Interviewer: The target is a liver-like fatty acid-binding protein from Branchiostoma: MPFDLAKGTGTWKGSKRSDNYGEIMAKMGIPADVQAMMKDAEFPIEITVSGNTFTSKATMLGKTSENTFTLGQECEETDPTGNKRKVTYSIEGDTLVSVHPNHDGKGLEVRQTRRWLDDKTLRTEYKCGDLEGWTEMQKI

The starting design is a 66-residue minibinder: MRTSTQVVRLVLNAKTEEEFDRYAEELVEVLEYEHREKGSVSKPRIDLYKSLLEEIKRKKYILARQ

Modelled complex:
Amino acid sequence: MPFDLAKGTGTWKGSKRSDNYGEIMAKMGIPADVQAMMKDAEFPIEITVSGNTFTSKATMLGKTSENTFTLGQECEETDPTGNKRKVTYSIEGDTLVSVHPNHDGKGLEVRQTRRWLDDKTLRTEYKCGDLEGWTEMQKI
Amino acid sequence: MRTSTQVVRLVLNAKTEEEFDRYAEELVEVLEYEHREKGSVSKPRIDLYKSLLEEIKRKKYILARQ
């Protein structure tokens, strides 16, 4: 079955992750101090899907990060610190794929593939340079 | 003189809301110093720390009273 993008609409939180996820986040520019604070903060992510377009919204008190993506189009995402990156989302069989060709501005390619494990669980596999890892998100 | 890394540890290990507030204030001051004097942290990154501090306080001390 092709990846069902519409199933993504809803509110999501992180549930499980590979042991090396902290190393992947650090390579993607999130330092250990911020990671430690994020564990105590826990932020749900809101996803809204309309056709081939989706909006991802993460809200921390005092700041909201909102990005909109259309499948097959190179989009610009803005992270919570204001850094901008190019990303392209596409569907490849039963997976939703995103590619950041230059995530750190220094040539780091980040590829993420997502698949449904069940109606409420999304598994993401990361390939971040030489690092590989995974996370799971749970629909609340 | 404490670094931002050292103060983050104090913030996360705070035992009371008052202690948390003191270390949170110190963290912002240290981050501003590091930005201004060393260029080692950006203003948007400092804003991210501030947002995280607000959420931790809300979750650990405000909601925990309910």

Where do they meet?

Designer: The binder's third helix lies across a hydrophobic patch formed by target Val34, Met37, Met38, Phe43, Met60 and Leu61. Its first two helices help surround target Met37, and acidic target residues Asp33, Asp40 and Glu42 line the edge. All structures and changes in binding here are computed, not measured.

Interviewer: Binder Leu12, in the first helix, touches target Ala36, Met37 and Asp40. Would Leu12 to Phe mature affinity?

Designer: No, it sharply erodes predicted affinity. The variant has no reliable placement on the target, so I can only infer that the ring is too bulky. The starting design remains the parent, the design on which replacements are made.

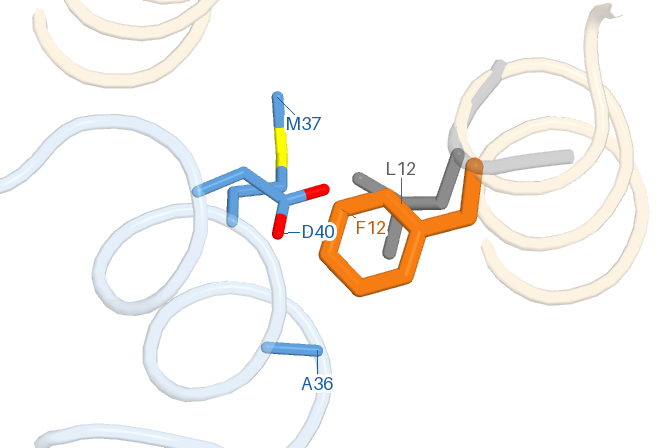
Leu12 to Phe, laid onto the parent's pose, with the old side chain gray, the new one orange, and target Ala36, Met37 and Asp40 blue. These views use one predicted model apiece and draw its polar contacts as dashes; the text goes by what most predictions agree on, which may be fewer bonds.

Interviewer: Binder Val8 touches target Asp33 and Met37, and second-helix Leu27 also meets that methionine. Does Val8 to Ala with Leu27 to Met hurt binding?

Designer: Yes, it hurts predicted binding, so the parent stays. Met27 still reaches target Met37, but Ala8 loses it and only grazes Asp33. Binder Thr5 loses its hydrogen bond to that aspartate, although Tyr49 gains one. Thinner cover around Met37 may be the cost, but neither replacement is isolated.

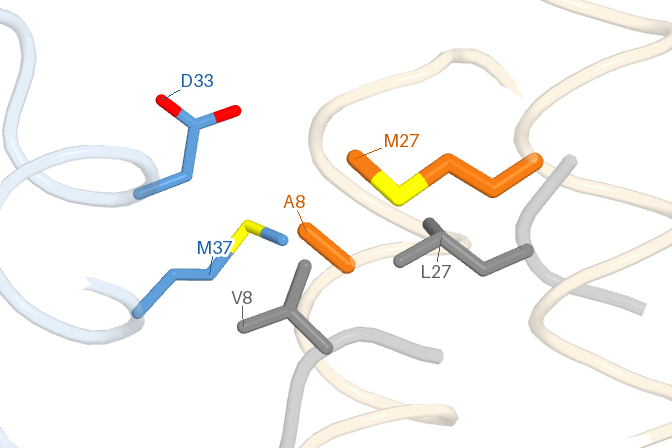
Val8 to Ala and Leu27 to Met, with target Asp33 and Met37.

Interviewer: Binder Arg45, early in the third helix, rests against target Pro31 and Thr81 and hydrogen-bonds to the Gly29 backbone. After Arg45 to Met, how well does it bind?

Designer: Probably better, by the prediction, and this becomes the parent. Met45 gives up the hydrogen bond but keeps both packing partners. The spot seems to suit a flexible nonpolar chain, which packs without having to strip water from a charge.

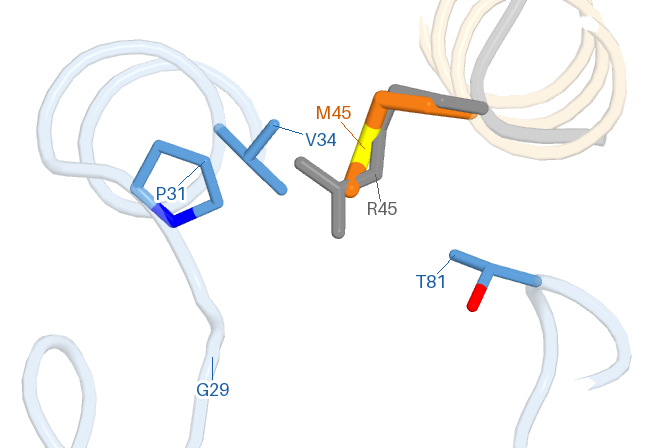
Arg45 to Met, with target Gly29, Pro31, Val34 and Thr81.

Interviewer: Further along that helix, Ser51 touches target Met60, and Leu53 touches target Met37. Would you keep or drop Ser51 to Ala with Leu53 to Ala?

Designer: Drop it; modelled binding suffers badly. The binder sits differently, with Ala51 against target Lys63 and Ala53 making no lasting contact. I suspect the lost leucine, though this pair alone cannot show that.

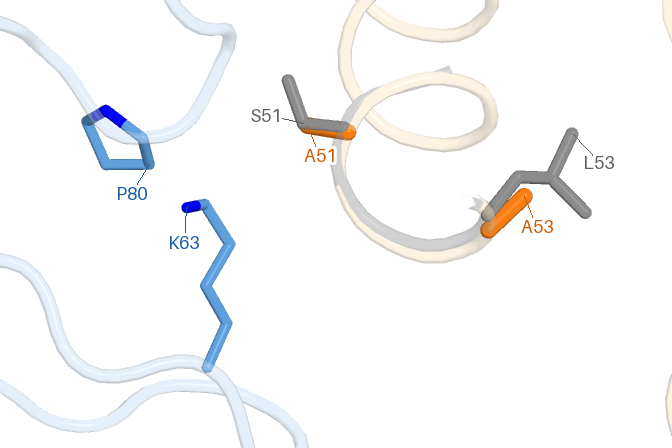
Ser51 to Ala and Leu53 to Ala, with the parent laid onto the new pose beside target Lys63 and Pro80.

Interviewer: Does Leu53 to Ala alone, shortening that neighbour of target Met37, give the target a stronger partner?

Designer: No, a far weaker one is predicted, and the parent stays. Again Ala53 loses contact and the pose changes. Leucine's reach appears to help seat the helix.

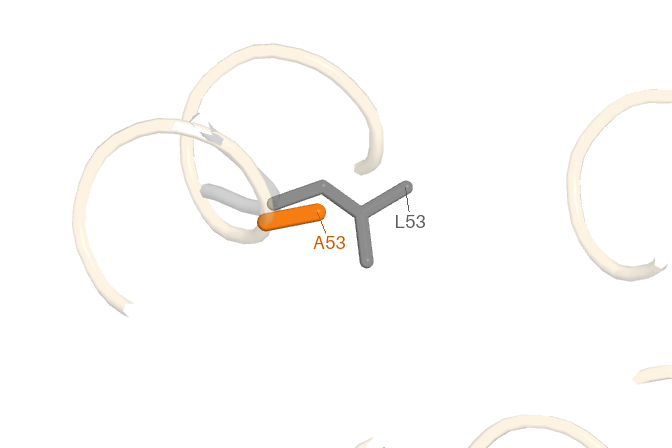
Leu53 to Ala, with the parent laid onto the new pose and no target residue near enough to draw.

Interviewer: Binder Tyr49 lies against target Val34 and Met37, and Glu55 against target Ala41 and Phe43. Would Tyr49 to Trp with Glu55 to Asp be a stronger or weaker candidate?

Designer: Much weaker, the prediction suggests, so it is set aside. No dependable bound arrangement emerges. Tryptophan may crowd the patch, and aspartate is a poorer helix former, but their effects cannot be separated.

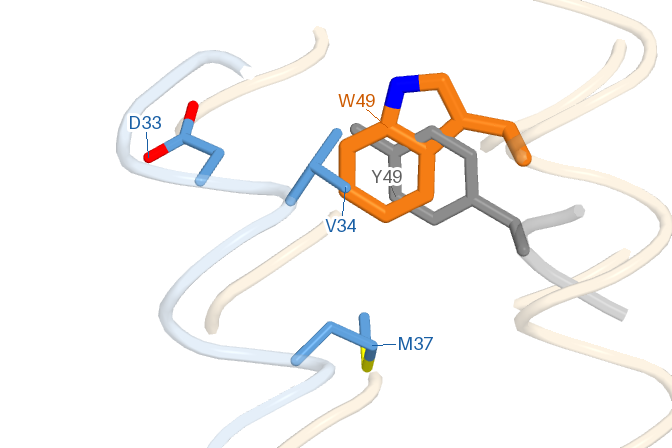
Tyr49 to Trp, with target Asp33, Val34 and Met37.

Interviewer: Binder Tyr33, in the second helix, has no stable target contact, while Ser51 touches target Met60. Would Tyr33 to Glu with Ser51 to Ala mature affinity?

Designer: No, predicted affinity stays about flat, and the parent is unchanged. Glu33 remains off the interface and Ala51 still meets target Met60, suggesting that the serine hydroxyl is dispensable.

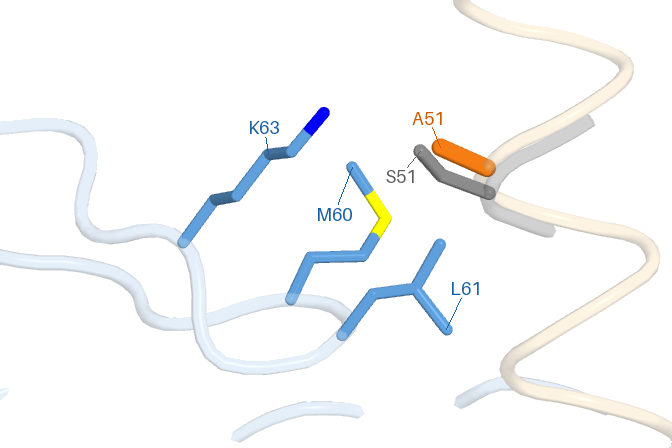
Ser51 to Ala, with target Met60, Leu61 and Lys63.

Interviewer: Binder Leu27 touches target Met37, and Leu52 nestles among target Met37, Met38 and Phe43. Does Leu27 to Phe with Leu52 to Phe hurt binding?

Designer: Yes, it severely hurts computed binding, so neither is kept. Phe27 loses touch with the target, and Phe52 trades the leucine's partners for target Leu61. One or both rings probably fit poorly where leucine sits.

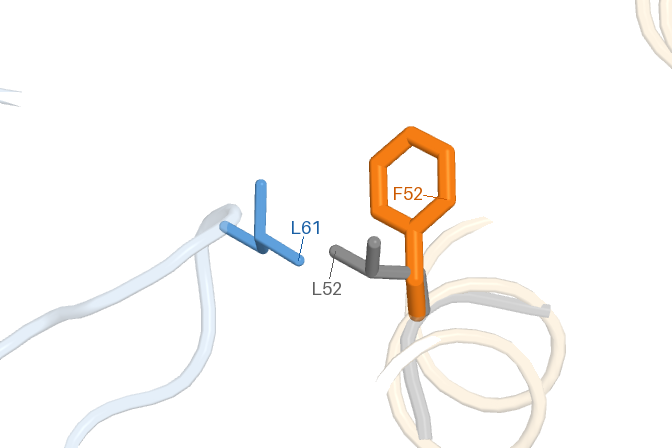
Leu52 to Phe, with the parent laid onto the new pose beside target Leu61.

Interviewer: Binder Lys38, in the second helix, makes no lasting target contact. After Lys38 to Tyr, together with Ser51 to Ala beside target Met60, how well does it bind?

Designer: Probably better, as modelled, and this is the new parent. Tyr38 stays off the interface, Ala51 just brushes target Met60 and Leu61, and binder Pro44 picks up target Gly82. These contacts don't clearly explain the gain, and neither replacement can claim it alone.

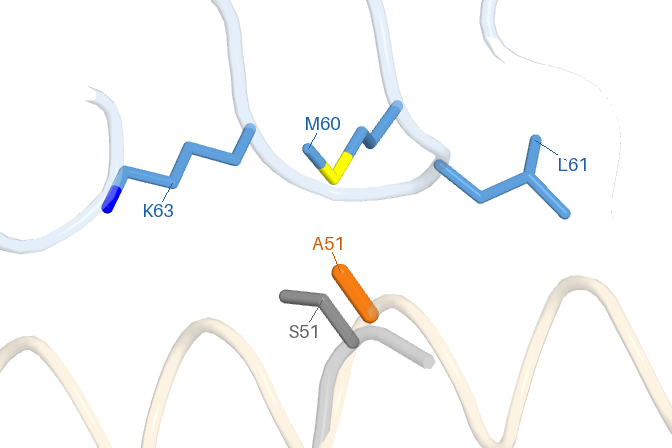
Ser51 to Ala, beside target Met60, Leu61 and Lys63.

Interviewer: Binder Ala51 has only those light contacts, and Arg58 now has no steady partner. Would you keep or drop Ala51 to Leu with Arg58 to Ile?

Designer: Drop it; predicted binding suffers. Leu51 reaches target Met60 and Lys63, and Ile58 reaches target Leu61, but binder Pro44 leaves Gly82. Added bulk may tilt the helix away from its other contacts.

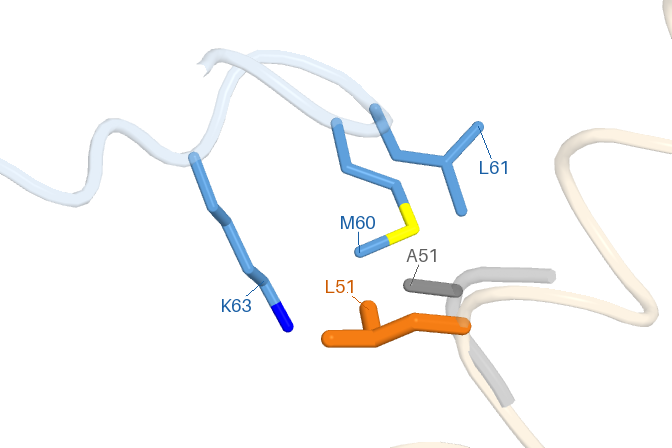
Ala51 to Leu, with target Met60, Leu61 and Lys63.

Interviewer: Binder Leu52 sits among target Met37, Met38 and Phe43, and Glu55 touches target Ala41. Does Leu52 to Lys with Glu55 to Ala make a stronger partner?

Designer: No, a much weaker one is expected, with no trustworthy pose, so the parent stands. Burying a charge in the hydrophobic patch is the likely problem, though Ala55 may contribute.

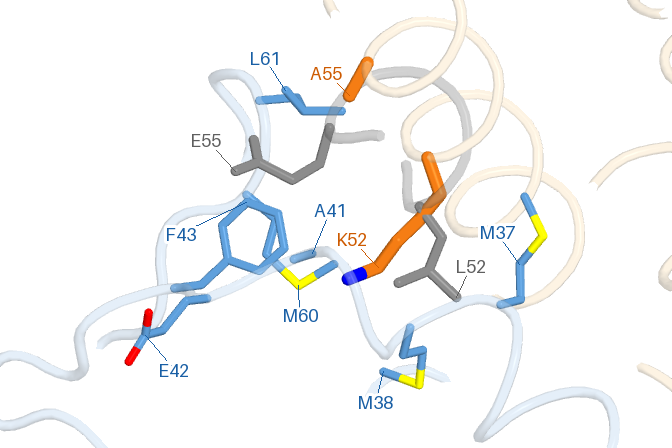
Leu52 to Lys and Glu55 to Ala, with target residues including Met37, Met38, Ala41 and Phe43.

Interviewer: Binder Ala51 skims target Met60 and Leu61, while Glu54 currently holds no contact. Would Ala51 to Glu with Glu54 to Asp be a stronger or weaker candidate?

Designer: Weaker, it seems from the prediction, and it is not kept. Glu51 meets target Met60 and forms a salt bridge with Lys63, and Asp54 touches target Leu61, but binder Pro44 again loses Gly82. The salt bridge may not repay a larger residue at 51 or a less stable helix.

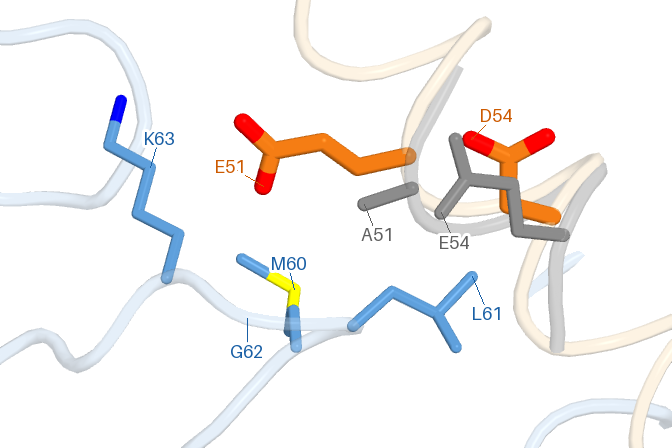
Ala51 to Glu and Glu54 to Asp, with target Met60, Leu61, Gly62 and Lys63.

Interviewer: Binder Leu53 still touches target Met37. Would Leu53 to Ala mature affinity in this parent?

Designer: No, it greatly erodes predicted affinity, so leucine stays. Ala53 has no lasting contact, the binder shifts, and its Leu52 loses target Phe43. Leu53 seems to help position its neighbour too.

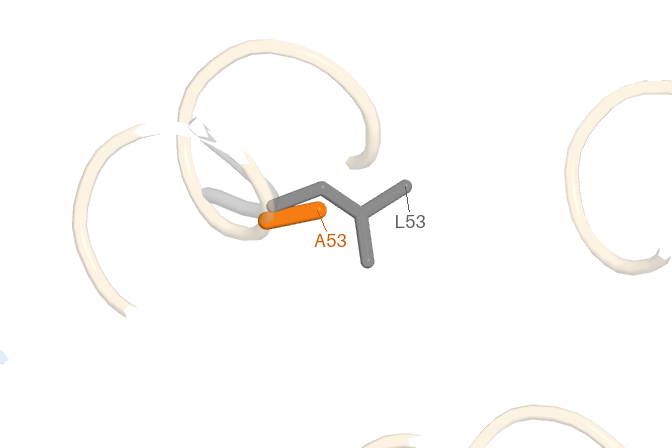
Leu53 to Ala, with the parent overlaid on the new pose and no target residue close enough to show.

Interviewer: Binder Thr5 touches and hydrogen-bonds to target Asp33, and Pro44 rests on target Gly82. Does Thr5 to Lys with Pro44 to Ile hurt binding?

Designer: Yes, modelled binding falls steeply, and the variant is dropped. Lys5 fails to engage the aspartate despite its opposite charge. Ile44 meets target Thr81 instead of Gly82, and binder Met45 loses target Pro31. Either the short hydrogen bond or proline's compact shape could matter.

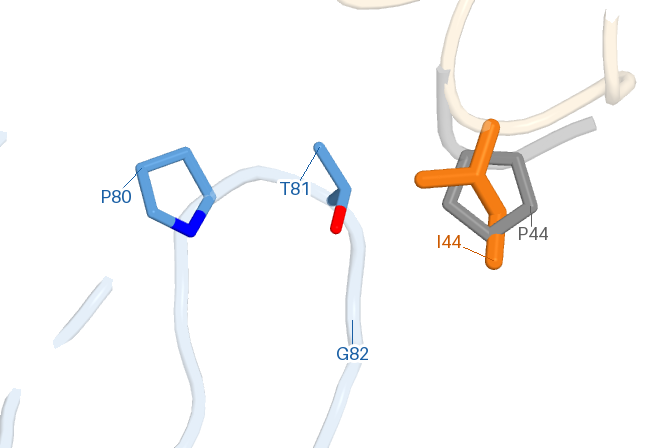
Pro44 to Ile, with target Pro80, Thr81 and Gly82.

Interviewer: Take Pro44 to Ile, at the contact with target Gly82, plus Leu52 to Val, among target Met37, Met38 and Phe43. How well does that bind?

Designer: Probably far less well, by the prediction, so the parent stays. Ile44 again moves to target Thr81, Val52 keeps the leucine's partners, and binder Leu48 gains target Val34. The contacts explain little. Valine may fill the space less snugly, or Ile44, shared with the previous variant, may be responsible.

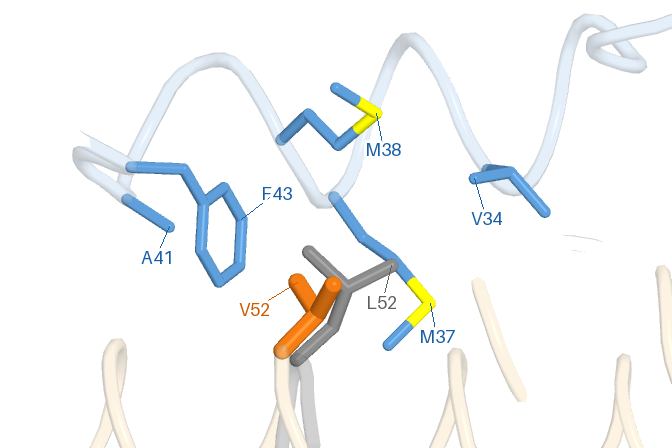
Leu52 to Val, with target Val34, Met37, Met38, Ala41 and Phe43.

Interviewer: Binder Tyr33 is off the interface, and Glu55 touches target Ala41. Would you keep or drop Tyr33 to Glu with Glu55 to Gly?

Designer: Keep it; predicted binding improves, making this the parent. Gly55 forms a backbone-to-backbone hydrogen bond with target Glu42. Binder Leu48 and Leu52 gain target Val34, and Ala51 settles against target Leu61. Removing an acidic side chain near Glu42 plausibly lets the helix approach more closely. Binder Glu33 makes no steady contact, though an indirect contribution is possible.

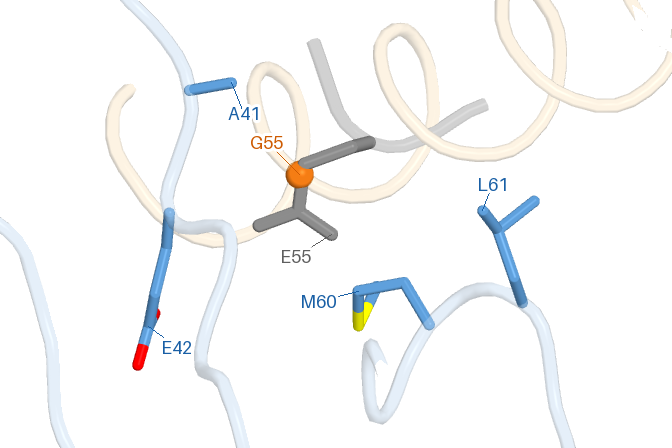
Glu55 to Gly, with target Ala41, Glu42, Met60 and Leu61.

Interviewer: Binder Ala51 now lies against target Met60 and Leu61, and Gly55 has that backbone bond. Does Ala51 to Phe with Gly55 to Glu make a stronger partner?

Designer: No, a far weaker one is predicted, so the parent stays. Phe51 adds target Phe43, but Glu55 returns to target Ala41 without the backbone bond. Binder Leu48 and Leu52 lose target Val34, and Glu54 loses target Met60. Either larger side chain could be propping the helix away.

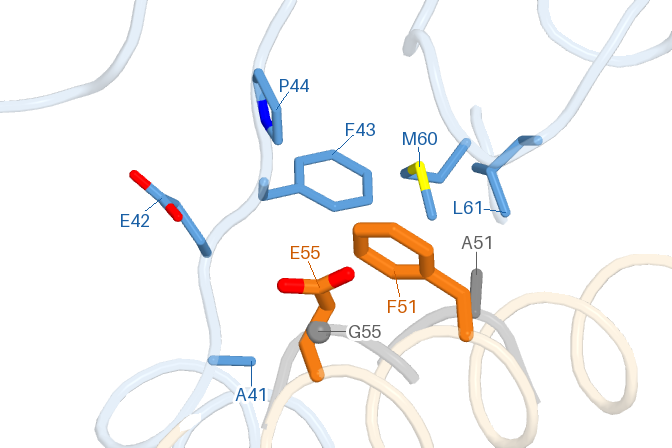
Ala51 to Phe and Gly55 to Glu, with target residues including Ala41, Glu42, Phe43, Met60 and Leu61.

Interviewer: Which design comes out best?

Designer: The one carrying Tyr33 to Glu, Lys38 to Tyr, Arg45 to Met, Ser51 to Ala and Glu55 to Gly. It is predicted to bind far better than the start, with a confidently modelled interface. Its sequence is: MRTSTQVVRLVLNAKTEEEFDRYAEELVEVLEEEHREYGSVSKPMIDLYKALLEGIKRKKYILARQ

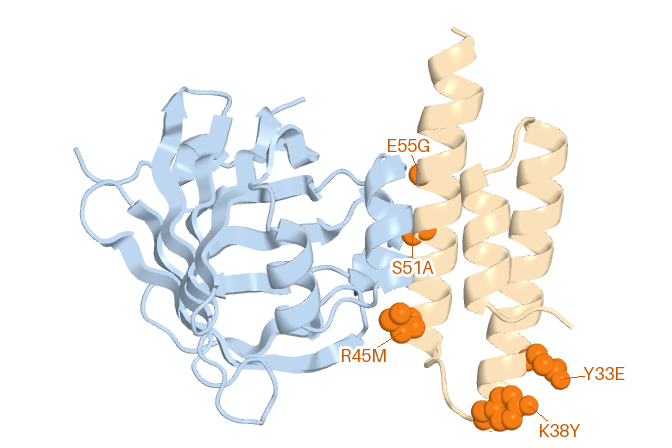
The final complex, with the target pale blue, the binder pale orange and side chains that differ from the start as orange spheres.

Interviewer: What does this target want from a binder?

Designer: The predictions favor a fitted hydrophobic collar around target Met37, made by binder Val8, Leu12, Leu27, Tyr49, Leu52, Leu53 and Ile56. The evidence is clearest for leucine at 12 and 53. Leucine also looks preferred at 52, reaching target Met38 and Phe43, though its replacements all come in pairs. Methionine is favored over arginine at binder position 45, beside target Thr81.

They also favor small binder residues at 51 and 55, apparently allowing close packing and the backbone bond to target Glu42. At the rim, the best design retains Thr5 bonded to target Asp33, Pro44 against target Gly82, and Lys60 in a salt bridge with target Asp40.

The predictions argue against trimming the collar, forcing larger rings or a charge into it, and adding bulk at 51. A new contact seems worth little if it unseats the rest of the helix.